Researcher: The target is the TrpR-like protein YerC/YecD from an unclassified Parcubacteria group organism, possibly a single domain of it.

Target sequence: MPHLSKKSLRRKTFHRVSRDLIAMISGLESQREIKTFLTELLTPTERVMLAKRLAIIFMLKKNYSFETVWRTLKVSPSTVARFWKQTKTHSFHTISRRISNSLLAGMPPMNPRQAKRLYPYKRKQKSKLHREF

Starting minibinder: MSKKQEGIEAMKEIARLIEEKKPGLGAKELIEKLEKLEANPNPSDDEVNEAIQDIMGLMLHASNVMSEEEKKEMRKLFKEPWKKIPRALD

Modelled complex:
């Protein structure tokens, strides 16, 4: 059997499973049903990480500094940097559109200088974690 | 009123407007949390930033239950209080 035949079968199986997941999600009709679905399908750790990932995007769209984001959400600096790069590649177009259609639309960003004052570890922070972008 | 108190009061104003328009989204509980924060003579910056994130989350949650016209109305009402929220970090 050629490698291409084996890859095509696995790719078709992956597309089917992914399609079925999307079909299940798109059939959910209420916030309660969505909450129950996520609780049934995902571990607590997975649910926390999904929530944190969305919050990273929100904070970056409001011009929070990387340090404020990773300290507030207790995620690694590399995770924040990875999400920042993704905001430049249109990876979050749907999420950005939902934010633009929300009550947060048109609200000015937080002042970056005031956001930096939330994390004043100046005396001990000579590590790479305090580098500017 | 101090600038910090002005910022906390602005967050309470937004939460009250949401509770009045769409009760039961958790805005009432957030108001109680903000009142405790306001009563603290020396709140940490982490506590204030958590409250700011709670307000943003409430606004996002409320968006799911408001019409486009309701959202336009509420955005107008939020505009001035929102500008005061950073004062809670002073």
């Amino acid at each position: 059997m050629p490698h291409l035949s084996k890859k095509s079968l696995r790719r078709k199986t992956f597309h089917r499973v992914s399609r079925d997941l999307i079909a299940m999600i798109s059939g959910l009709e209420s916030q309660r049903e969505i909450k129950t679905f996520l609780t049934e399908l995902l571990t607590p750790t997975e649910r926390v990480m999904l929530a944190k990932r969305l919050a990273i995007i929100f904070m970056l769209k409001k011009n929070y500094s990387f340090e404020t984001v990773w300290r507030t959400l207790k995620v690694s600096p590399s995770t924040v940097a990875r999400f920042w790069k993704q905001t430049k590649t249109h990876s979050f177009h749907t999420i950005s559109r939902r934010i633009s259609n929300s009550l947060l639309a048109g609200m000015p960003p937080m002042n970056p200088r005031q956001a930096k004052r939330l994390y004043p570890y100046k005396r001990k922070q000579k590590s790479k974690l305090h580098r500017e972008f | 009123m101090s600038k910090k108190q002005e910022g906390i009061e602005a967050m309470k104003e937004i939460a009250r407007l949401i509770e009045e328009k769409k009760p039961g989204l958790g805005a009432k509980e957030l108001i109680e949390k903000l009142e405790k924060l306001e009563a603290n003579p020396n709140p940490s910056d982490d506590e204030v930033n958590e409250a700011i994130q709670d307000i943003m989350g409430l606004m996002l949650h409320a968006s799911n239950v408001m019409s486009e016209e309701e959202k336009k109305e509420m955005r107008k009402l939020f505009k001035e209080p929102w500008k005061k929220i950073p004062r809670a970090l002073d």

Modeller: All structures and binding effects here are model predictions, not experimental findings.

Researcher: In the first round, tell me if the binder substitutions M56→S and F78→Y compromise binding.

Modeller: Yes, predicted binding is compromised. In helix 3, M56 rests against target L104, which the short serine hardly reaches. In helix 4, tyrosine adds a hydrogen bond to the target's L103 backbone but loses phenylalanine's contact with target M107. The lost nonpolar contact probably outweighs the new bond.

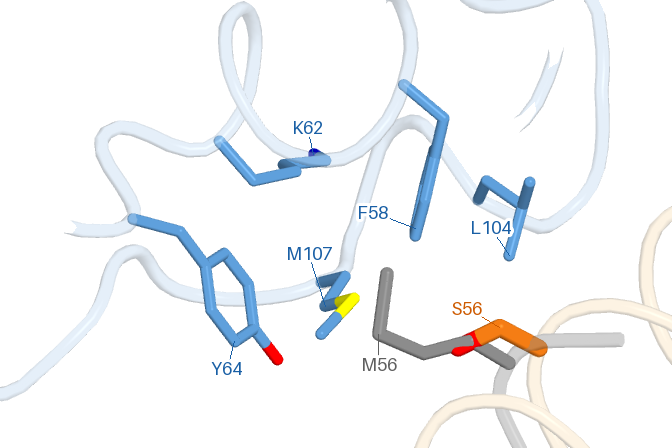
M56→S near target L104 and M107, with the old side chain gray, the new one orange and target residues blue. In every panel, a dashed line is a polar contact in that particular model; only those that persist from model to model count as bonds in the text.

Researcher: Is the M66→D variant a weaker or stronger partner for the target?

Modeller: Weaker, the model suggests. M66, in a binder loop, lies against target L103, and a charged aspartate plausibly suits that greasy neighbour poorly. The variant's placement is uncertain, so its contacts can't confirm this.

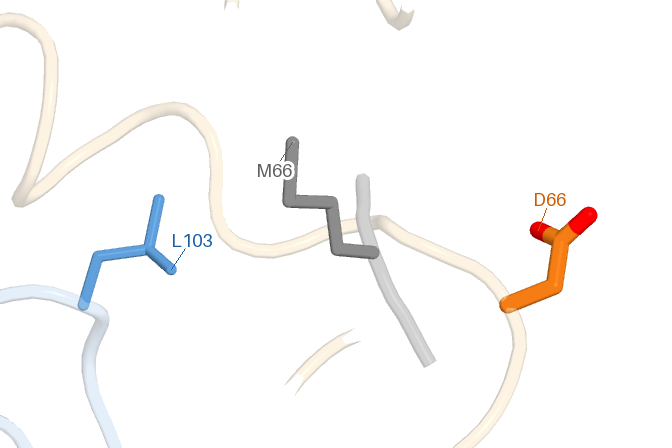
M66→D near target L103, with the variant laid onto the earlier design's pose.

Researcher: Say whether Q53→L hurts or helps binding.

Modeller: It is predicted to help, and becomes the running best. Both side chains meet target M59 from helix 3, but leucine offers the methionine a wholly nonpolar surface, likely a better match. Binder I52 and L89 also pick up target M110 and Y64, respectively.

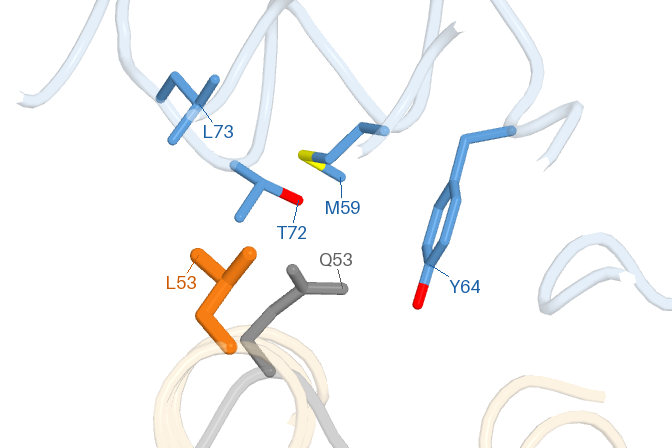
Q53→L with target M59, Y64, T72 and L73.

Researcher: Compared with the running best, does the version with M59→L, L60→E and H61→K bind better?

Modeller: No, computed binding declines. All are in helix 3. Leucine keeps the binder methionine's contacts with target L103 and L104, but glutamate brings a charge against target F58, and lysine loses histidine's hydrogen bond to target Q31. Either could be costly.

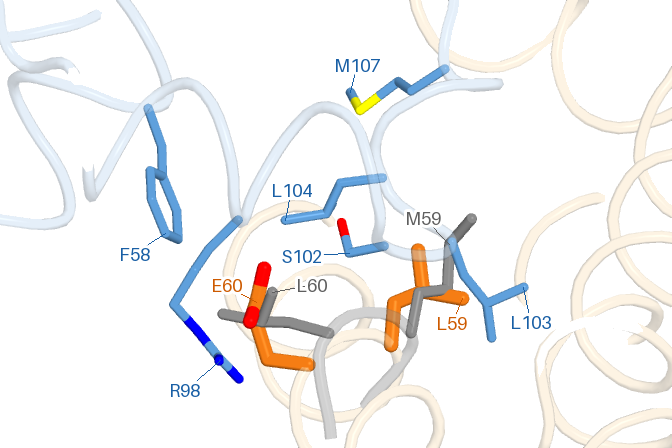
M59→L and L60→E near target F58, L103 and L104.

Researcher: Tell me if G7→A with D54→E compromises binding.

Modeller: It doesn't; it strengthens predicted binding, and both carry forward. Neither position, in helices 1 and 3, holds a steady target contact before or after, so direct contacts don't explain it. Alanine and glutamate favor helices more than glycine and aspartate do, which may steady the binder. Elsewhere, binder L60 and W82 gain contact with target L104.

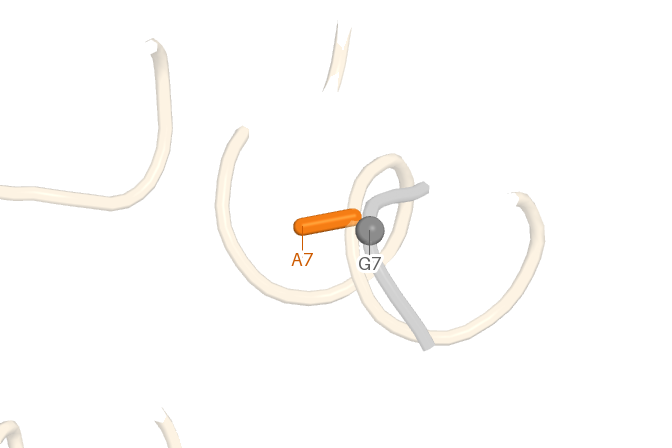
G7→A, with no target residue close enough to draw.

Researcher: Do N64→V, F78→L and P86→L make a weaker or stronger partner?

Modeller: Much weaker, by prediction. Valine cannot make the hydrogen bond from N64, in helix 3, to target R98, and L78 keeps target M107 but loses L103. In helix 4, L86 adds target P108 and Q114 to proline's M110 contact. However, the binder shifts position, and its L53 leaves target M59, so blame is hard to assign.

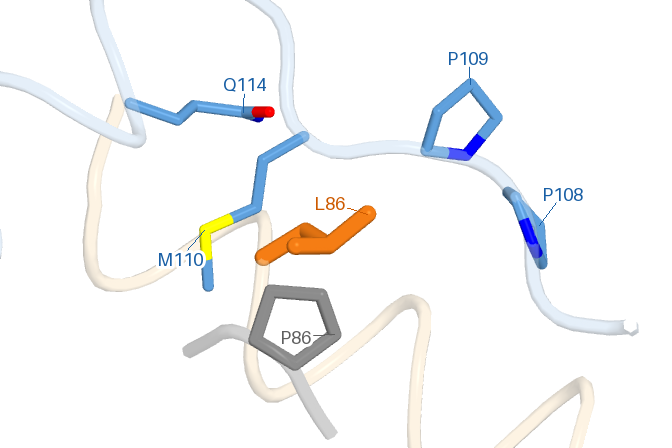
P86→L with target P108, P109, M110 and Q114.

Researcher: Say whether L53→F, N64→Y and M74→F hurt or help.

Modeller: They hurt badly in the model. F53 keeps target M59 and adds A55, but tyrosine merely leans on target R98, where asparagine made a hydrogen bond. In helix 4, F74 only grazes target L103, which methionine sat against. Rigid rings may fit these sites poorly.

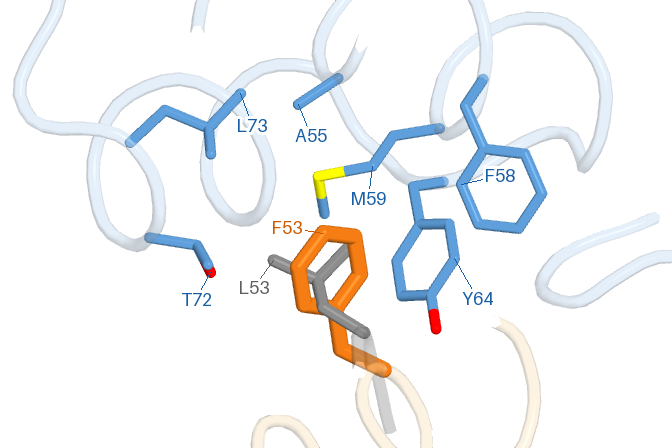
L53→F near target A55, F58 and M59.

Researcher: Do L60→E, F78→V and L89→M improve on the running best?

Modeller: No, predicted binding falls sharply. L60 nestles among target F58, I99 and L104, while glutamate retains only F58. Valine loses target L103, and M89 gives up leucine's helix 4 contacts with target Y64 and M110. Each substitution removes nonpolar contact, which probably adds up.

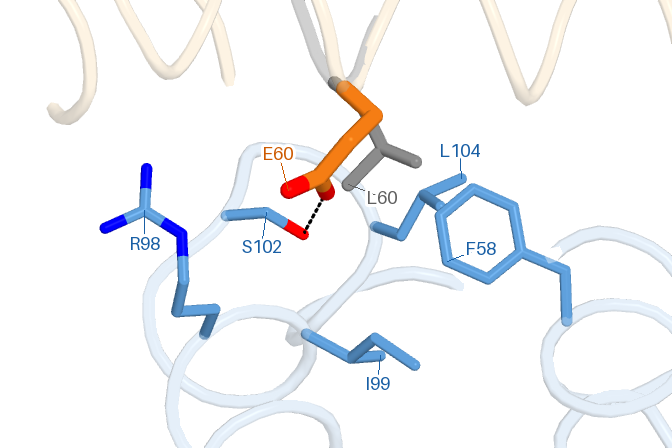
L60→E near target F58, I99 and L104.

Researcher: Tell me if M56→V, G57→F and N64→W compromise binding.

Modeller: Yes, severely, the model predicts. Valine keeps target F58 and L104 but loses K62. In helix 3, F57 reaches target L54, A55 and F58, where glycine had no steady contact. Tryptophan only brushes target Q31 and R98, without the hydrogen bond. Added bulk apparently doesn't make up for those losses.

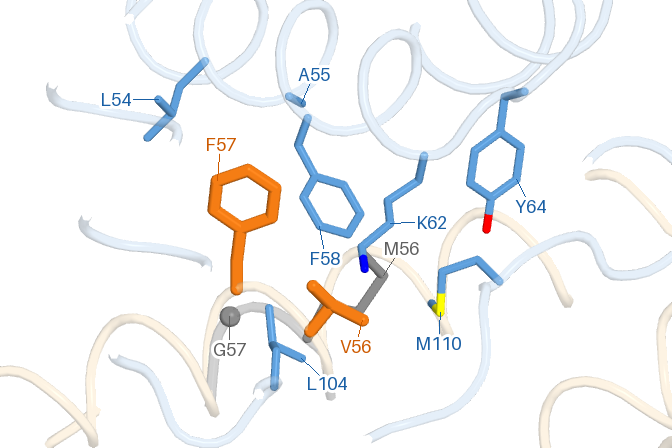
M56→V and G57→F near target L54, A55, F58 and L104.

Researcher: Is the variant with E54→D and P86→W weaker or stronger?

Modeller: Weaker, it appears from the prediction. Position 54 reverts to aspartate, still without steady contact. Tryptophan keeps proline's target M110, adds Y64, M107 and P109, and hydrogen-bonds to the P108 and P109 backbones. Meanwhile, binder R75 and F78 lose target M107. Either that trade or the reversion could be responsible.

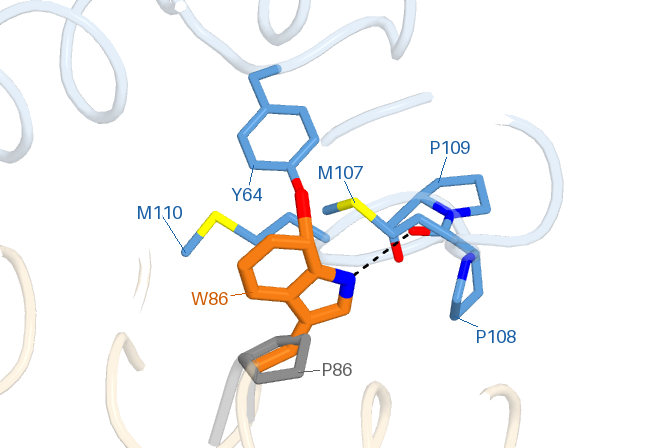
P86→W near target Y64 and M107 to M110, with the old binder laid onto the new pose.

Researcher: Say whether W82→Y hurts or helps.

Modeller: It hurts predicted binding. From helix 4, tryptophan spans target L104, M107, P108 and M110 and hydrogen-bonds to the P108 backbone. Tyrosine bonds to the L103 backbone instead and covers only G106 and M107. This lone substitution suggests that the broader ring suits the target's loop better.

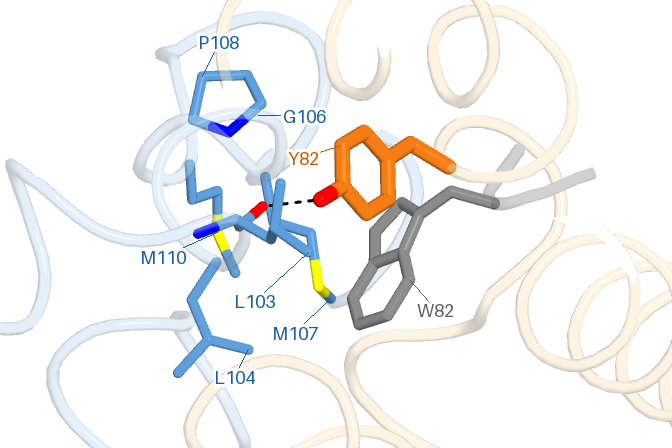
W82→Y near target L103, G106, M107, P108 and M110.

Researcher: Do L53→M and F78→Y bind better than the running best?

Modeller: No, modelled binding declines. Methionine keeps target M59 and adds A55. Tyrosine hydrogen-bonds to the target's L103 and G106 backbones but again loses M107, as does binder R75. New backbone bonds apparently don't ensure a gain, though tyrosine's own effect isn't isolated.

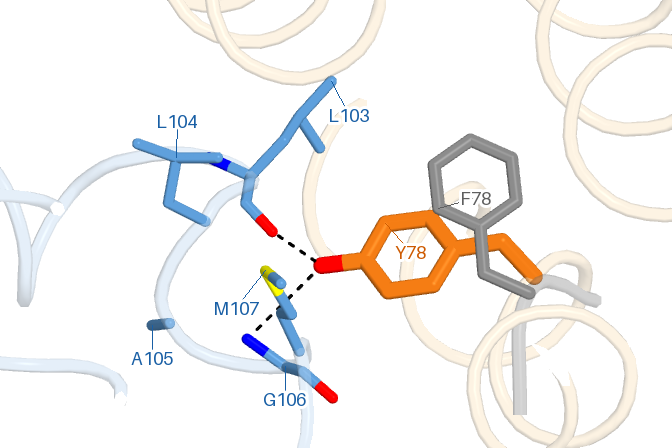
F78→Y beside target L103 to M107.

Researcher: Tell me if L89→I compromises binding.

Modeller: No, predicted binding is intact and about level, so the running best keeps leucine. Isoleucine retains target M110 and drops Y64, suggesting that the Y64 contact matters little.

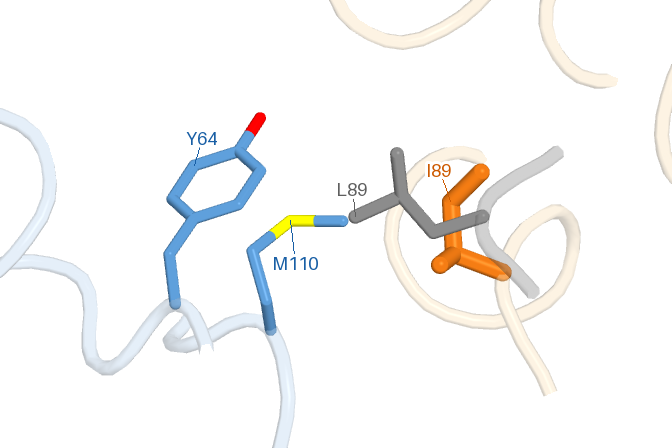
L89→I with target Y64 and M110.

Researcher: Do L60→R, K71→M and L89→M make a weaker or stronger partner?

Modeller: Far weaker, the model suggests. Arginine, like glutamate, keeps target F58 but loses I99 and L104, so either charge seems unsuited to this patch. In helix 4, M71 touches target S102 and L103 but forfeits lysine's hydrogen bond to the N101 backbone. M89 scarcely reaches target M110.

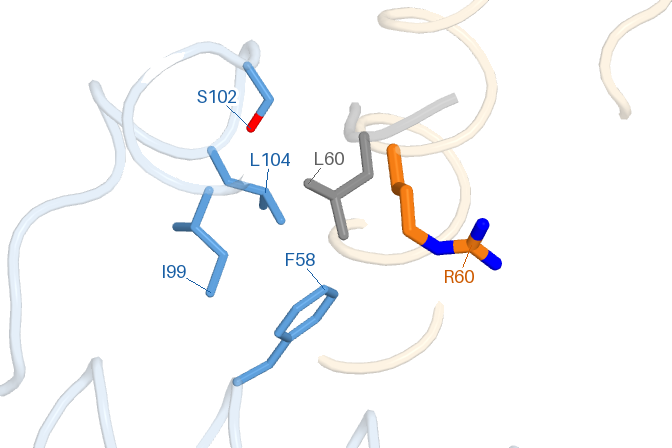
L60→R with target F58, I99, S102 and L104.

Researcher: Say whether M56→L, R75→K and F78→Q hurt or help.

Modeller: They are expected to hurt. L56 keeps target L104 but trades F58 and K62 for M107. In helix 4, lysine keeps target L103 but loses arginine's contacts with A105 and M107 and its bond to the S102 backbone. Glutamine replaces phenylalanine's contacts with a bond to the target's L103 backbone and a contact with G106. Binder L60 and W82 also lose target L104, so the cause may be spread out.

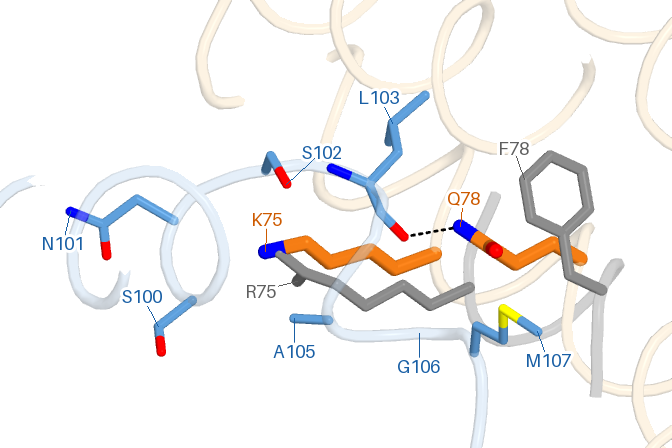
R75→K and F78→Q along target S100 to M107.

Researcher: Do I52→M, R75→S and F78→H improve on the running best?

Modeller: Yes, predicted binding improves, and all are kept. In helix 3, I52 only skims target Y64 and M110, whereas methionine settles against M107. Binder M56 also gains target M107, and P86 gains P108. Yet serine hardly touches target L103, and histidine has no steady contact. Helix 3 may be taking over M107 from R75 and F78, but the contacts explain the gain only partly.

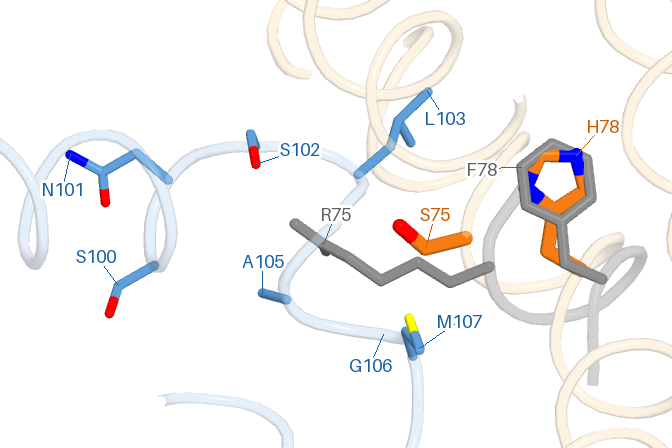
R75→S and F78→H along target S100 to M107.

Researcher: Which design is best overall?

Modeller: That one, carrying G7→A, I52→M, Q53→L, D54→E, R75→S and F78→H. It is predicted to bind far better than the start, with a confidently modelled interface.

Final sequence: MSKKQEAIEAMKEIARLIEEKKPGLGAKELIEKLEKLEANPNPSDDEVNEAMLEIMGLMLHASNVMSEEEKKEMSKLHKEPWKKIPRALD

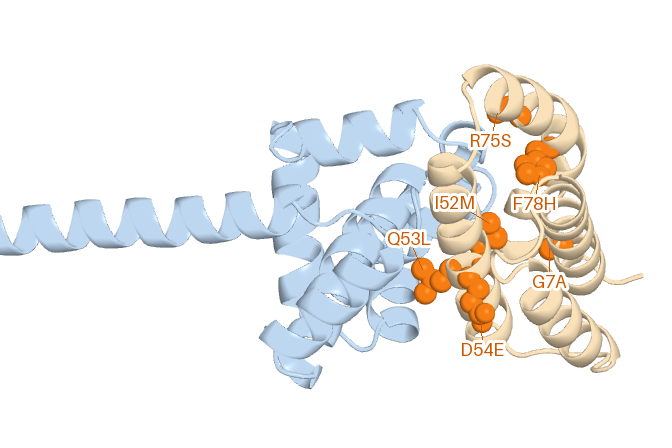
The final complex, with the target pale blue, the binder pale orange and side chains that differ from the start as orange spheres.

Researcher: What does this target want from a binder?

Modeller: The predictions favor nonpolar side chains along helix 3: leucine at 53 against target M59, leucine at 60 against target F58 and L104, and methionines at 52, 56 and 59 covering target L103, L104 and M107. From helix 4, they favor the broad W82 ring on the target loop around P108, with M74 on target L103, and P86 and either leucine or isoleucine at 89 on target M110.

The best design also keeps hydrogen bonds from binder N64 to target R98, and from S63 and K71 to the target backbone. Every variant replacing N64 fares far worse, though always alongside other substitutions. Binder R75 and F78 can be given up, at least for serine and histidine together with M52, and helix-friendly residues away from the interface may help.

The predictions argue against charge at binder position 60, aspartate at 66, a smaller ring at 82, and adding bulk or hydrogen bonds at the expense of existing nonpolar contacts.